# Editing a nanobody against a bacterial YgiT-type zinc finger protein

The starting design was a 126-residue nanobody that sat against a bacterial YgiT-type zinc finger domain-containing protein, mainly through CDR3. All structures and binding effects here were computed, not measured.

Target sequence: MKCLYCDGQMERKLSTYTINRKGFHLYLEEIPAYVCTRCGEKAYDEDEVESIQNMIKKLEEDISKVRATI

Starting nanobody: QVQLVESGGGLVQAGGSLRLSCAVSGRTDNIYQMGWFRQAPGKEREFVATIRWSDGRTLYADSVKGRFTISRDTAKNMVFLQMNSLKIEDTALYYCAVIELDGGFYFRSPRLYDYWGQGTQVTVSS

The two are predicted to dock like this:
């Protein structure tokens, strides 16, 4: 796989993905990523991003329910 | 909740130019990436261009490269598409879309975009 920015080779590695939102912060350890060996730019597989997006949406929904019960 | 409103579509002759605008309102703190997609009748929605919000880096579909330019105004929460040298095959409903999730690369897949506008029609005549 080639880097979209510099045309360098991408390396498959585990990385920490950090998400910061109003009301919570999330650290996802050992998430597979592609890291450019030339420029260091990181990329994530579309399926992995979609899974994280769905998890975040579910989490936001659940937090809202907890807050509403008070 | 994020709302997207496109404008600037219309009827134009082949070889002409149009500039599309997209205004983002509501929750704008989490804009990671914005993009333009288009859909012609009887076809699937296709990627046109995308721009990363933090640094302005862009990616284009091969069919529009060199003719279309995506840009952004982070102060006004707007994204633009300058379309030059328009062709009949550029006729489509053009959608603006946004991704809120921080990722490393630009995403071409419509399924990763969280919010969509209602679209603006571009019609290119001979």
């Amino acid at each position: 796989m080639k880097c979209l920015y510099c045309d360098g080779q991408m390396e498959r590695k585990l990385s920490t993905y950090t998400i910061n939102r109003k009301g919570f912060h999330l650290y996802l350890e050992e998430i597979p990523a592609y890291v450019c060996t030339r420029c260091g730019e990181k990329a994530y597989d579309e399926d992995e991003v979609e899974s994280i997006q769905n998890m975040i949406k579910k989490l936001e929904e659940d937090i809202s329910k907890v807050r509403a019960t008070i | 909740q994020v709302q997207l409103v496109e404008s600037g579509g219309g009827l134009v002759q082949a070889g002409g130019s149009l500039r599309l605008s997209c205004a983002v309102s509501g929750r704008t703190d989490n804009i990671y990436q914005m993009g333009w997609f288009r859909q012609a009748p009887g076809k699937e929605r296709e990627f046109v261009a995308t721009i990363r919000w933090s640094d302005g880096r862009t990616l284009y579909a091969d069919s529009v490269k060199g003719r279309f330019t995506i840009s952004r105004d982070t102060a006004k929460n707007m994204v633009f598409l300058q379309m030059n040298s328009l062709k009949i095959e550029d006729t489509a409903l053009y959608y603006c879309a946004v991704i809120e999730l921080d990722g490393g690369f630009y995403f071409r897949s419509p399924r990763l975009y969280d919010y969509w506008g209602q679209g603006t029609q571009v019609t290119v005549s001979s």

Numbering is sequential along each chain, not by an antibody scheme. Residues belong to the nanobody unless marked as the target's.

In CDR3, L101 lay against target I19, V49, I52 and Q53, while F105 covered target C3, L4, M10 and A43. Along the target's helix, L112 met target E46, V49 and E50, R111 paired with target D47 and E50, and D114 paired with target K57. From CDR2, R52 formed a salt bridge with target E41 and R57 rested on target Y5.

## Step 1: N30S, Q33E and L101F

The N30S, Q33E and L101F substitutions enhanced predicted affinity and were carried forward. F101 kept the leucine's contacts with target V49, I52 and Q53 and exchanged target I19 for Y17 and Y44. G104 gained a backbone hydrogen bond with target Y44. S30 only grazed target R21, where the asparagine had packed, and position 33, previously free, brushed target Y5. An aromatic ring plausibly suited the tyrosine-lined patch, though no edit was tested alone.

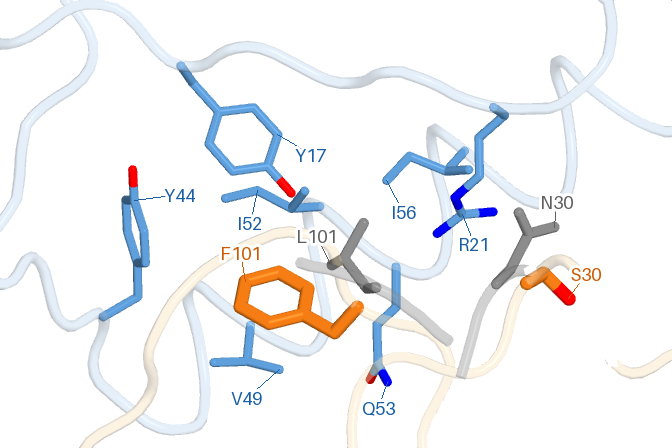
L101F and N30S near target Y17, R21 and Y44, with old side chains gray, new ones orange and target residues blue. Only one of the repeated predictions is pictured each time, with dashes for its possible hydrogen bonds; the discussion ignores those that don't recur across predictions.

## Step 2: E100K

Applied to this binder, E100K was predicted to be detrimental to binding and was dropped. E100 had lightly touched target R21 and Q53, and the lysine variant could not be placed reliably. A positive charge near target R21 may have been repelled.

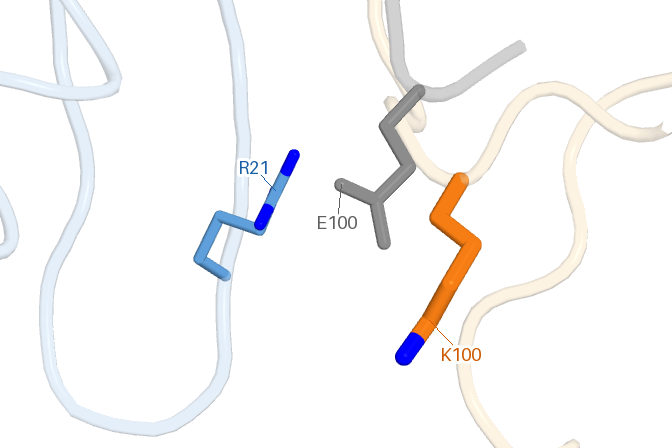
E100K beside target R21.

## Step 3: F101L and Y106L

Relative to the best design so far, F101L with Y106L was predicted to bind worse, so neither stayed. L101 regained target I19 but lost target Y44 and V49. Y106 had packed against target M1, L4 and A43 and hydrogen-bonded to the backbone of target K2 and Y44, whereas L106 reached only target Y5. G104's bond to target Y44 also went, so lost backbone pairing may have compounded the smaller side chains.

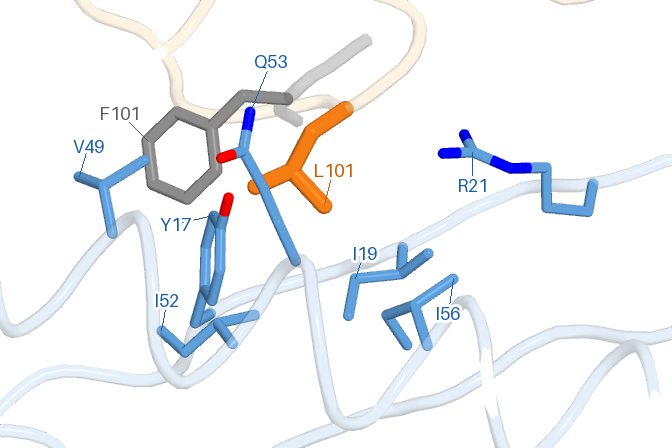
F101L among target Y17, I19, I52 and Q53.

## Step 4: D102L and F107N

Once D102L and F107N were in the sequence, predicted affinity was higher, and both were kept. D102 had formed a salt bridge with target R21 and contacted target Y17 and I19. L102 instead settled onto target Y17, Y44, V49 and I52, taking over the last three from F101, while D29 picked up target R21. Position 107 went from no steady contact to brushing target Y5. The likeliest reading is that leucine suited this hydrophobic patch while CDR1 replaced the lost charge pair.

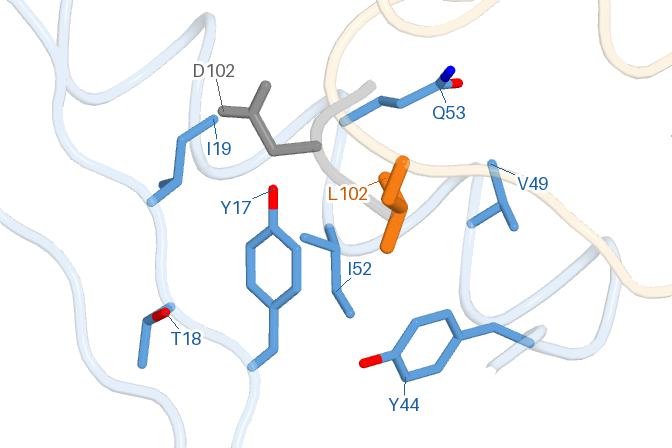
D102L near target Y17, Y44, V49 and I52.

## Step 5: Y32K, F101S and G103R

The Y32K, F101S and G103R substitutions sharply reduced predicted affinity and were discarded. No dependable pose emerged. F101 had by now spanned target I19, R21, Q53, I56 and K57, G103 had paired with the backbone of target Y44, and Y32 had skimmed target E41 and K42. Serine probably left too much surface uncovered, and arginine may have crowded the backbone pairing.

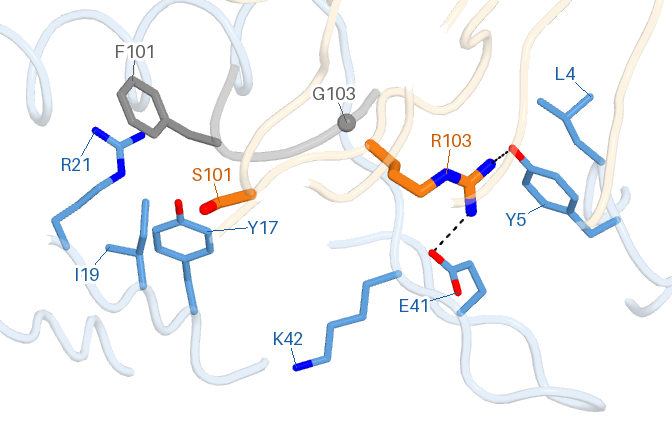
F101S and G103R with target Y5, Y17, I19 and R21.

## Step 6: R52D, L102S and L112S

Together, R52D, L102S and L112S were predicted to be highly detrimental and were not kept. The model could not settle on a complex. R52 had bonded to target Y5 and E41, so aspartate would put like charges together. The serines presumably also gave up the nonpolar packing of L102 in its patch and of L112 on target E46 and V49.

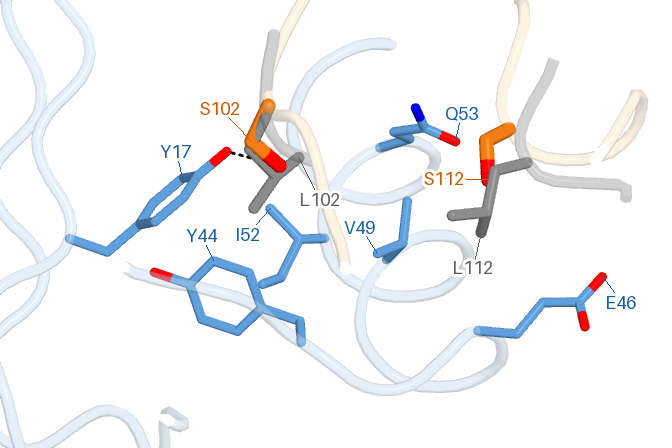
L102S and L112S near target Y17, Y44, E46 and V49.

## Step 7: Y32L, G104K and R108K

Compared with the best design so far, Y32L, G104K and R108K gave far worse modelled binding and were dropped. The variant's placement was uncertain. The old contacts had all been light: Y32 with target E41 and K42, G104 with target A43, Y44 and V49, and R108 with target L4. They explain little, though a long, charged lysine may have fitted poorly at 104.

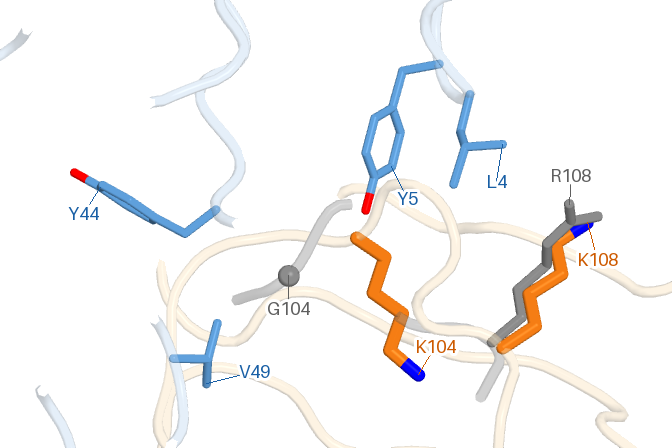
G104K and R108K, laid onto the earlier design's pose, near target L4, Y5, Y44 and V49.

## Step 8: E33F, L59F and L102W

With E33F, L59F and L102W in place, predicted affinity was much lower, and the edits were set aside. No trustworthy pose remained. E33 had brushed target Y5, L59 had lain on target L4 and Y5, and L102 had filled the hydrophobic patch. All three replacements were bulkier, so crowding is a reasonable guess.

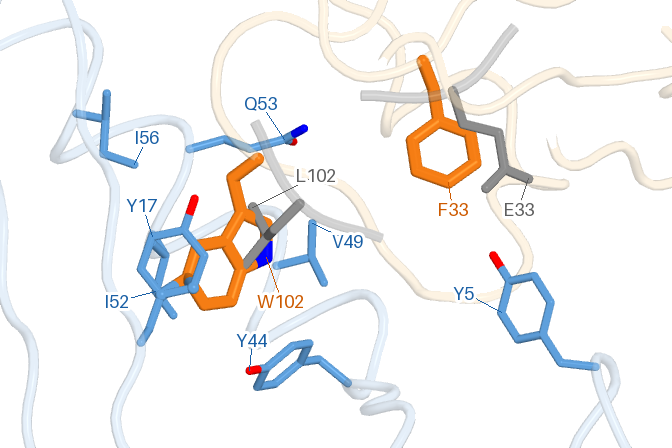
L102W and E33F near target Y5, Y17, Y44 and I52.

## Step 9: R57M, L102I and N107T

The R57M, L102I and N107T substitutions reduced predicted affinity and were not retained. M57 still rested on target Y5 but could not keep the arginine's salt bridge with target E41. I102 touched the same residues as leucine, and the light contact at 107 moved from target Y5 to L4. Hydrogen bonds from R52 to target Y5 and from G103 to target Y44 disappeared, so the cost may have been mainly polar.

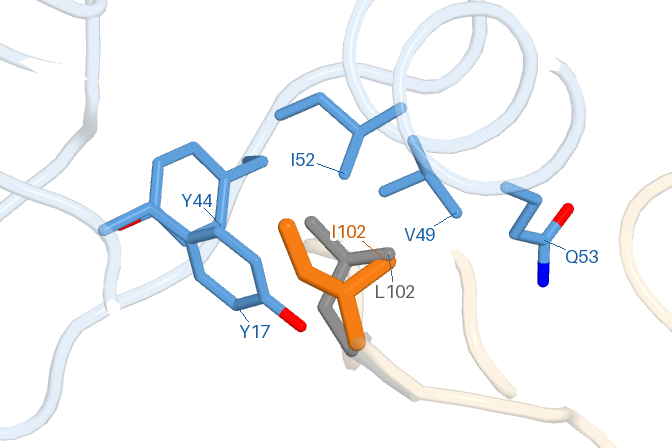
L102I among target Y17, Y44, V49 and I52.

## Step 10: S30I, Y32R and E33I

In this binder, S30I, Y32R and E33I were predicted to harm binding severely and were dropped. The variant had no convincing pose. The original residues had only skimmed target R21, E41, K42 and Y5, so direct contacts do not explain a loss this large.

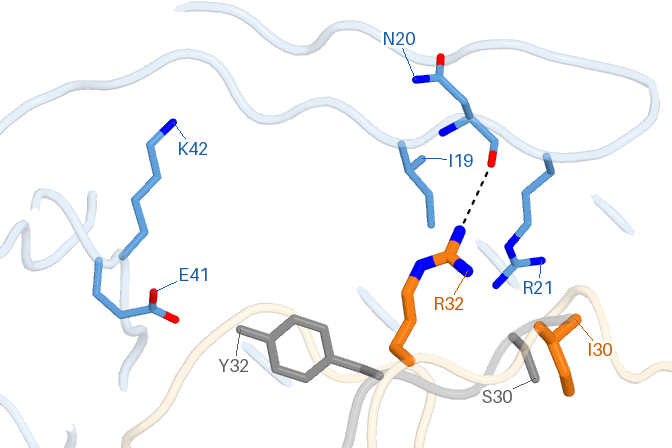
Y32R and S30I near target R21, E41 and K42.

## Step 11: D29Q and G104V

Against the best design so far, D29Q with G104V was expected to bind worse, and the pair was rejected. Q29 kept the backbone hydrogen bond to target R21 but lost the salt bridge. V104 packed against target E46 and V49, where glycine had made only glancing contacts. The lost charge pair may have outweighed the added packing.

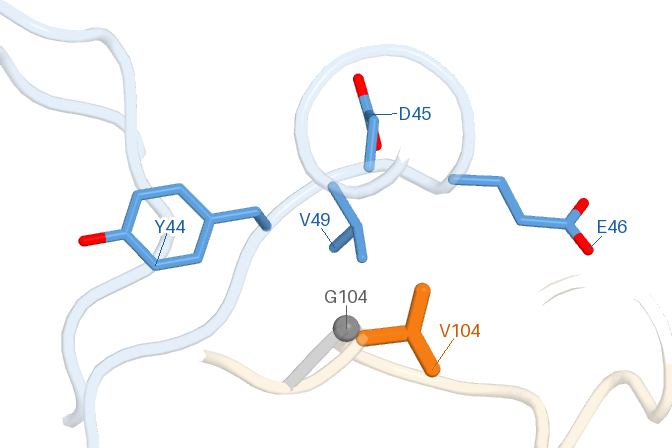
G104V beside target Y44, E46 and V49.

## Step 12: F101L and L102D

Once F101L and L102D restored the starting residues, computed affinity was far lower, so neither stayed. L101 touched target Y17, I52, Q53 and I56 but lacked the ring's reach to target I19, R21 and K57. D102 made only a backbone hydrogen bond to target Y17, and D29 let go of target R21. Removing leucine from the hydrophobic patch probably accounted for much of the loss.

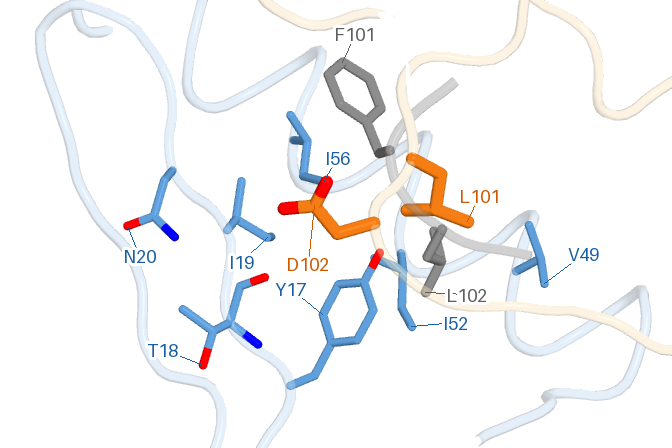
F101L and L102D near target Y17, I19, I52 and I56.

## Step 13: D29N, S30N and R108K

The D29N, S30N and R108K substitutions greatly reduced predicted affinity and were discarded. N29 retained the backbone bond to target R21 without the salt bridge, and F101 also slipped off that arginine. N30 gained hydrogen bonds to target R21 and E60, while K108 lost a faint contact with target L4. The new neutral bonds apparently could not make up for these losses.

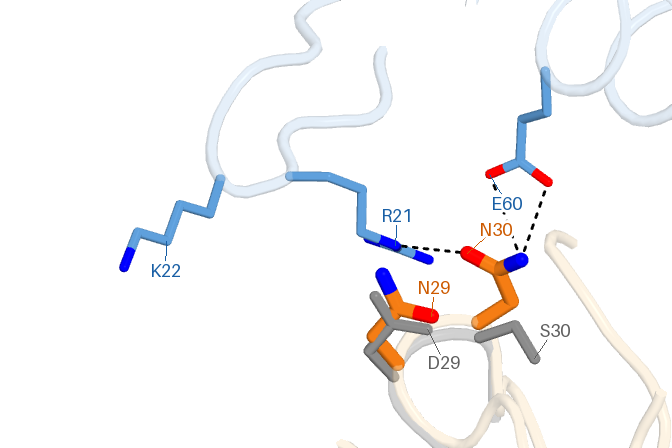
D29N and S30N near target R21, K22 and E60.

## Step 14: T58P, G104N and D114F

As a set, T58P, G104N and D114F were predicted to be detrimental and were left out. D114 had hydrogen-bonded to target Q53 and formed a salt bridge with target K57, whereas F114 merely leaned on that lysine. Positions 58 and 104 remained marginal contacts, but R52 lost its bond to target Y5 and G103 its bond to target Y44. These polar losses offer a plausible explanation.

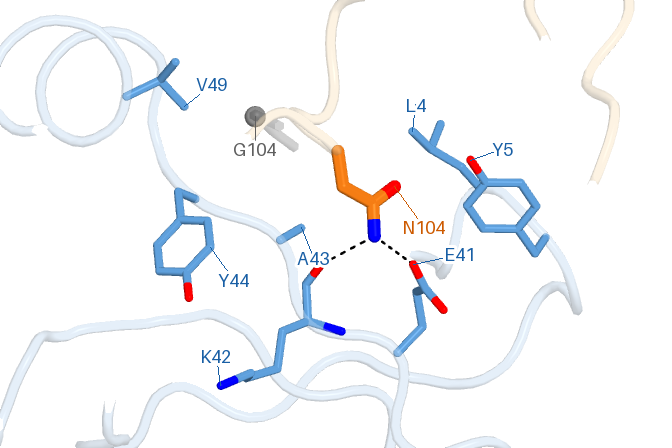
G104N near target A43, Y44 and V49.

## Step 15: Y106D

Relative to the best design so far, Y106D was predicted to bind better and was carried forward. By this stage the tyrosine only grazed target M1 and E46, while the aspartate packed against target L4. R27 lost a salt bridge with target E60, and F105 lost contact with target A43. The ring was evidently dispensable here, but the contacts do not clearly explain the gain.

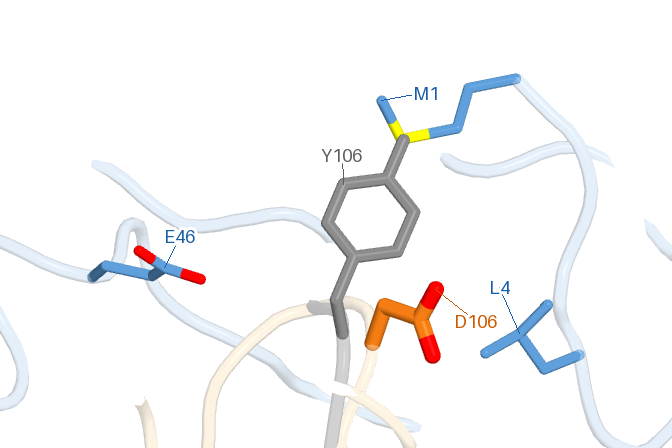
Y106D near target M1, L4 and E46.

## Step 16: D29E, L102I and R108K

With D29E, L102I and R108K in the sequence, predicted affinity was much lower, and none was kept. E29 preserved the charge yet lost the salt bridge with target R21, suggesting that side-chain length mattered too. I102 retained leucine's partners, while positions 108 and 106 both came off target L4, and D106 ended up near the like charge of target E46. Each edit was conservative, and their shares of the loss could not be separated.

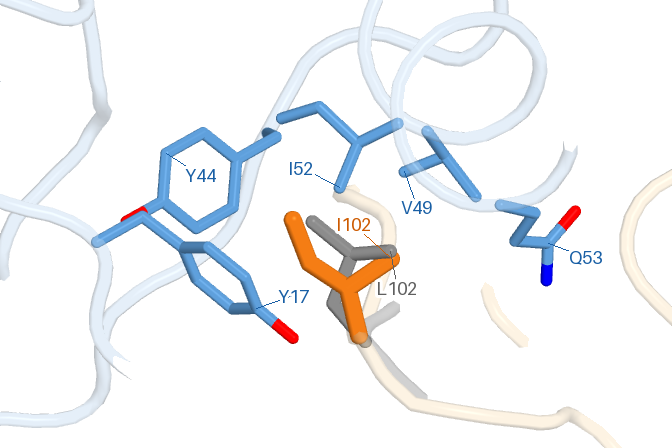
L102I against target Y17, Y44, V49 and I52.

## Step 17: L59I and F101G

The L59I and F101G substitutions cut predicted affinity steeply and were dropped. The complex could not be modelled with confidence. L59 had covered target L4 and Y5, and F101 had stretched from target I19 and R21 to target Q53, I56 and K57. Removing that whole ring seems the likelier cause.

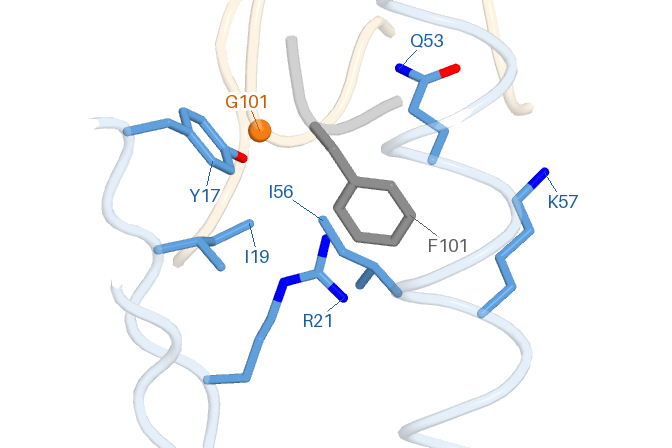
F101G near target I19, R21, Q53, I56 and K57.

## Step 18: G104V and F105I

Applied together, G104V and F105I were predicted to be beneficial and were kept. V104 again replaced glycine's light contacts with packing on target E46 and V49. I105 retained phenylalanine's contacts with target M1 and Y34 and its backbone bond with target Y44, and added packing on target A43 and Y44. E33 and N107 gained hydrogen bonds to target Y5, although D106 left target L4. Compact branched side chains seemed to fit well here, which casts suspicion on D29Q in step 11.

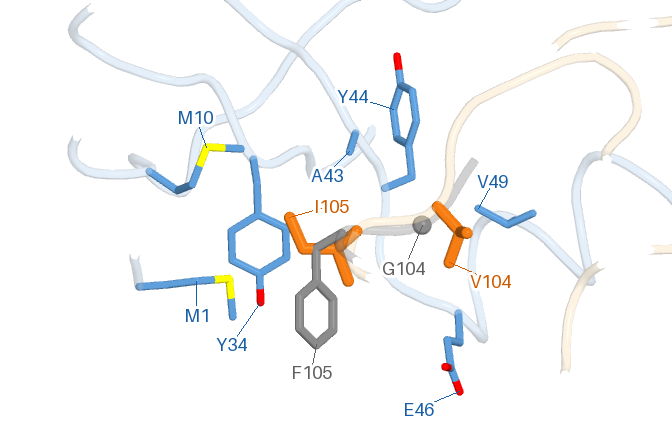
F105I and G104V near target M1, Y34, A43, Y44, E46 and V49.

## Step 19: Y32F, T58D and L112G

Next to the best design so far, Y32F, T58D and L112G gave about the same predicted binding and were not adopted. Position 32 lost a faint contact with target K42, and 58 still brushed target Y5. L112 had packed against target E46, V49 and E50, whereas glycine only grazed the first. Salt bridges from R111 to target E50 and from D114 to target K57 also went. The contacts do not explain why this cost so little.

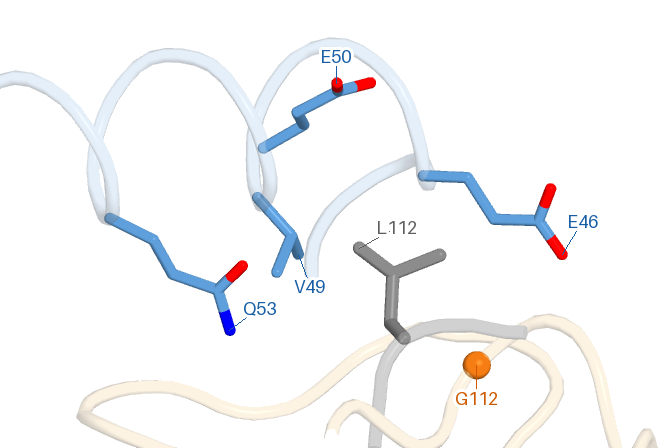
L112G beside target E46, V49 and E50.

## The resulting design

The overall best came from step 18 and was predicted to bind far better than the start. It carried N30S, Q33E, L101F, D102L, G104V, F105I, Y106D and F107N.

Final nanobody: QVQLVESGGGLVQAGGSLRLSCAVSGRTDSIYEMGWFRQAPGKEREFVATIRWSDGRTLYADSVKGRFTISRDTAKNMVFLQMNSLKIEDTALYYCAVIEFLGVIDNRSPRLYDYWGQGTQVTVSS

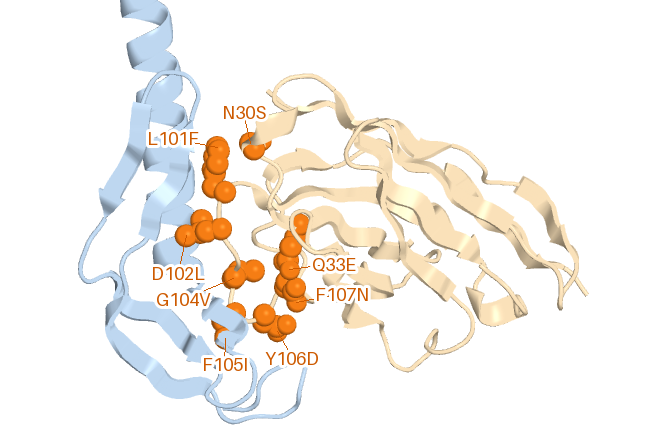
The whole final complex, with the target pale blue, the binder pale orange and side chains that differ from the start as orange spheres.

## What this target wants from a binder

The predictions favor a hydrophobic CDR3 core: phenylalanine at 101 spanning target I19 to the helix, leucine at 102 on target Y17, Y44, V49 and I52, and compact branched residues at 104 and 105. The backbones of G103 and I105 pair with target Y44.

Around that core, they favor aspartate at 29 for target R21, glutamate at 100 near target K57, and arginines at 52 and 57 for target E41 and Y5. Position 106 did better as aspartate once its ring had little contact, and L112 appeared dispensable in the final setting.

They disfavor lysine at 100, smaller residues at 101, polar or oversized residues at 102, and lysine or asparagine at 104. Even variants carrying close substitutes for D29 or L102 fared worse. Most of these edits came in groups, so the preferences at individual positions remain inferences.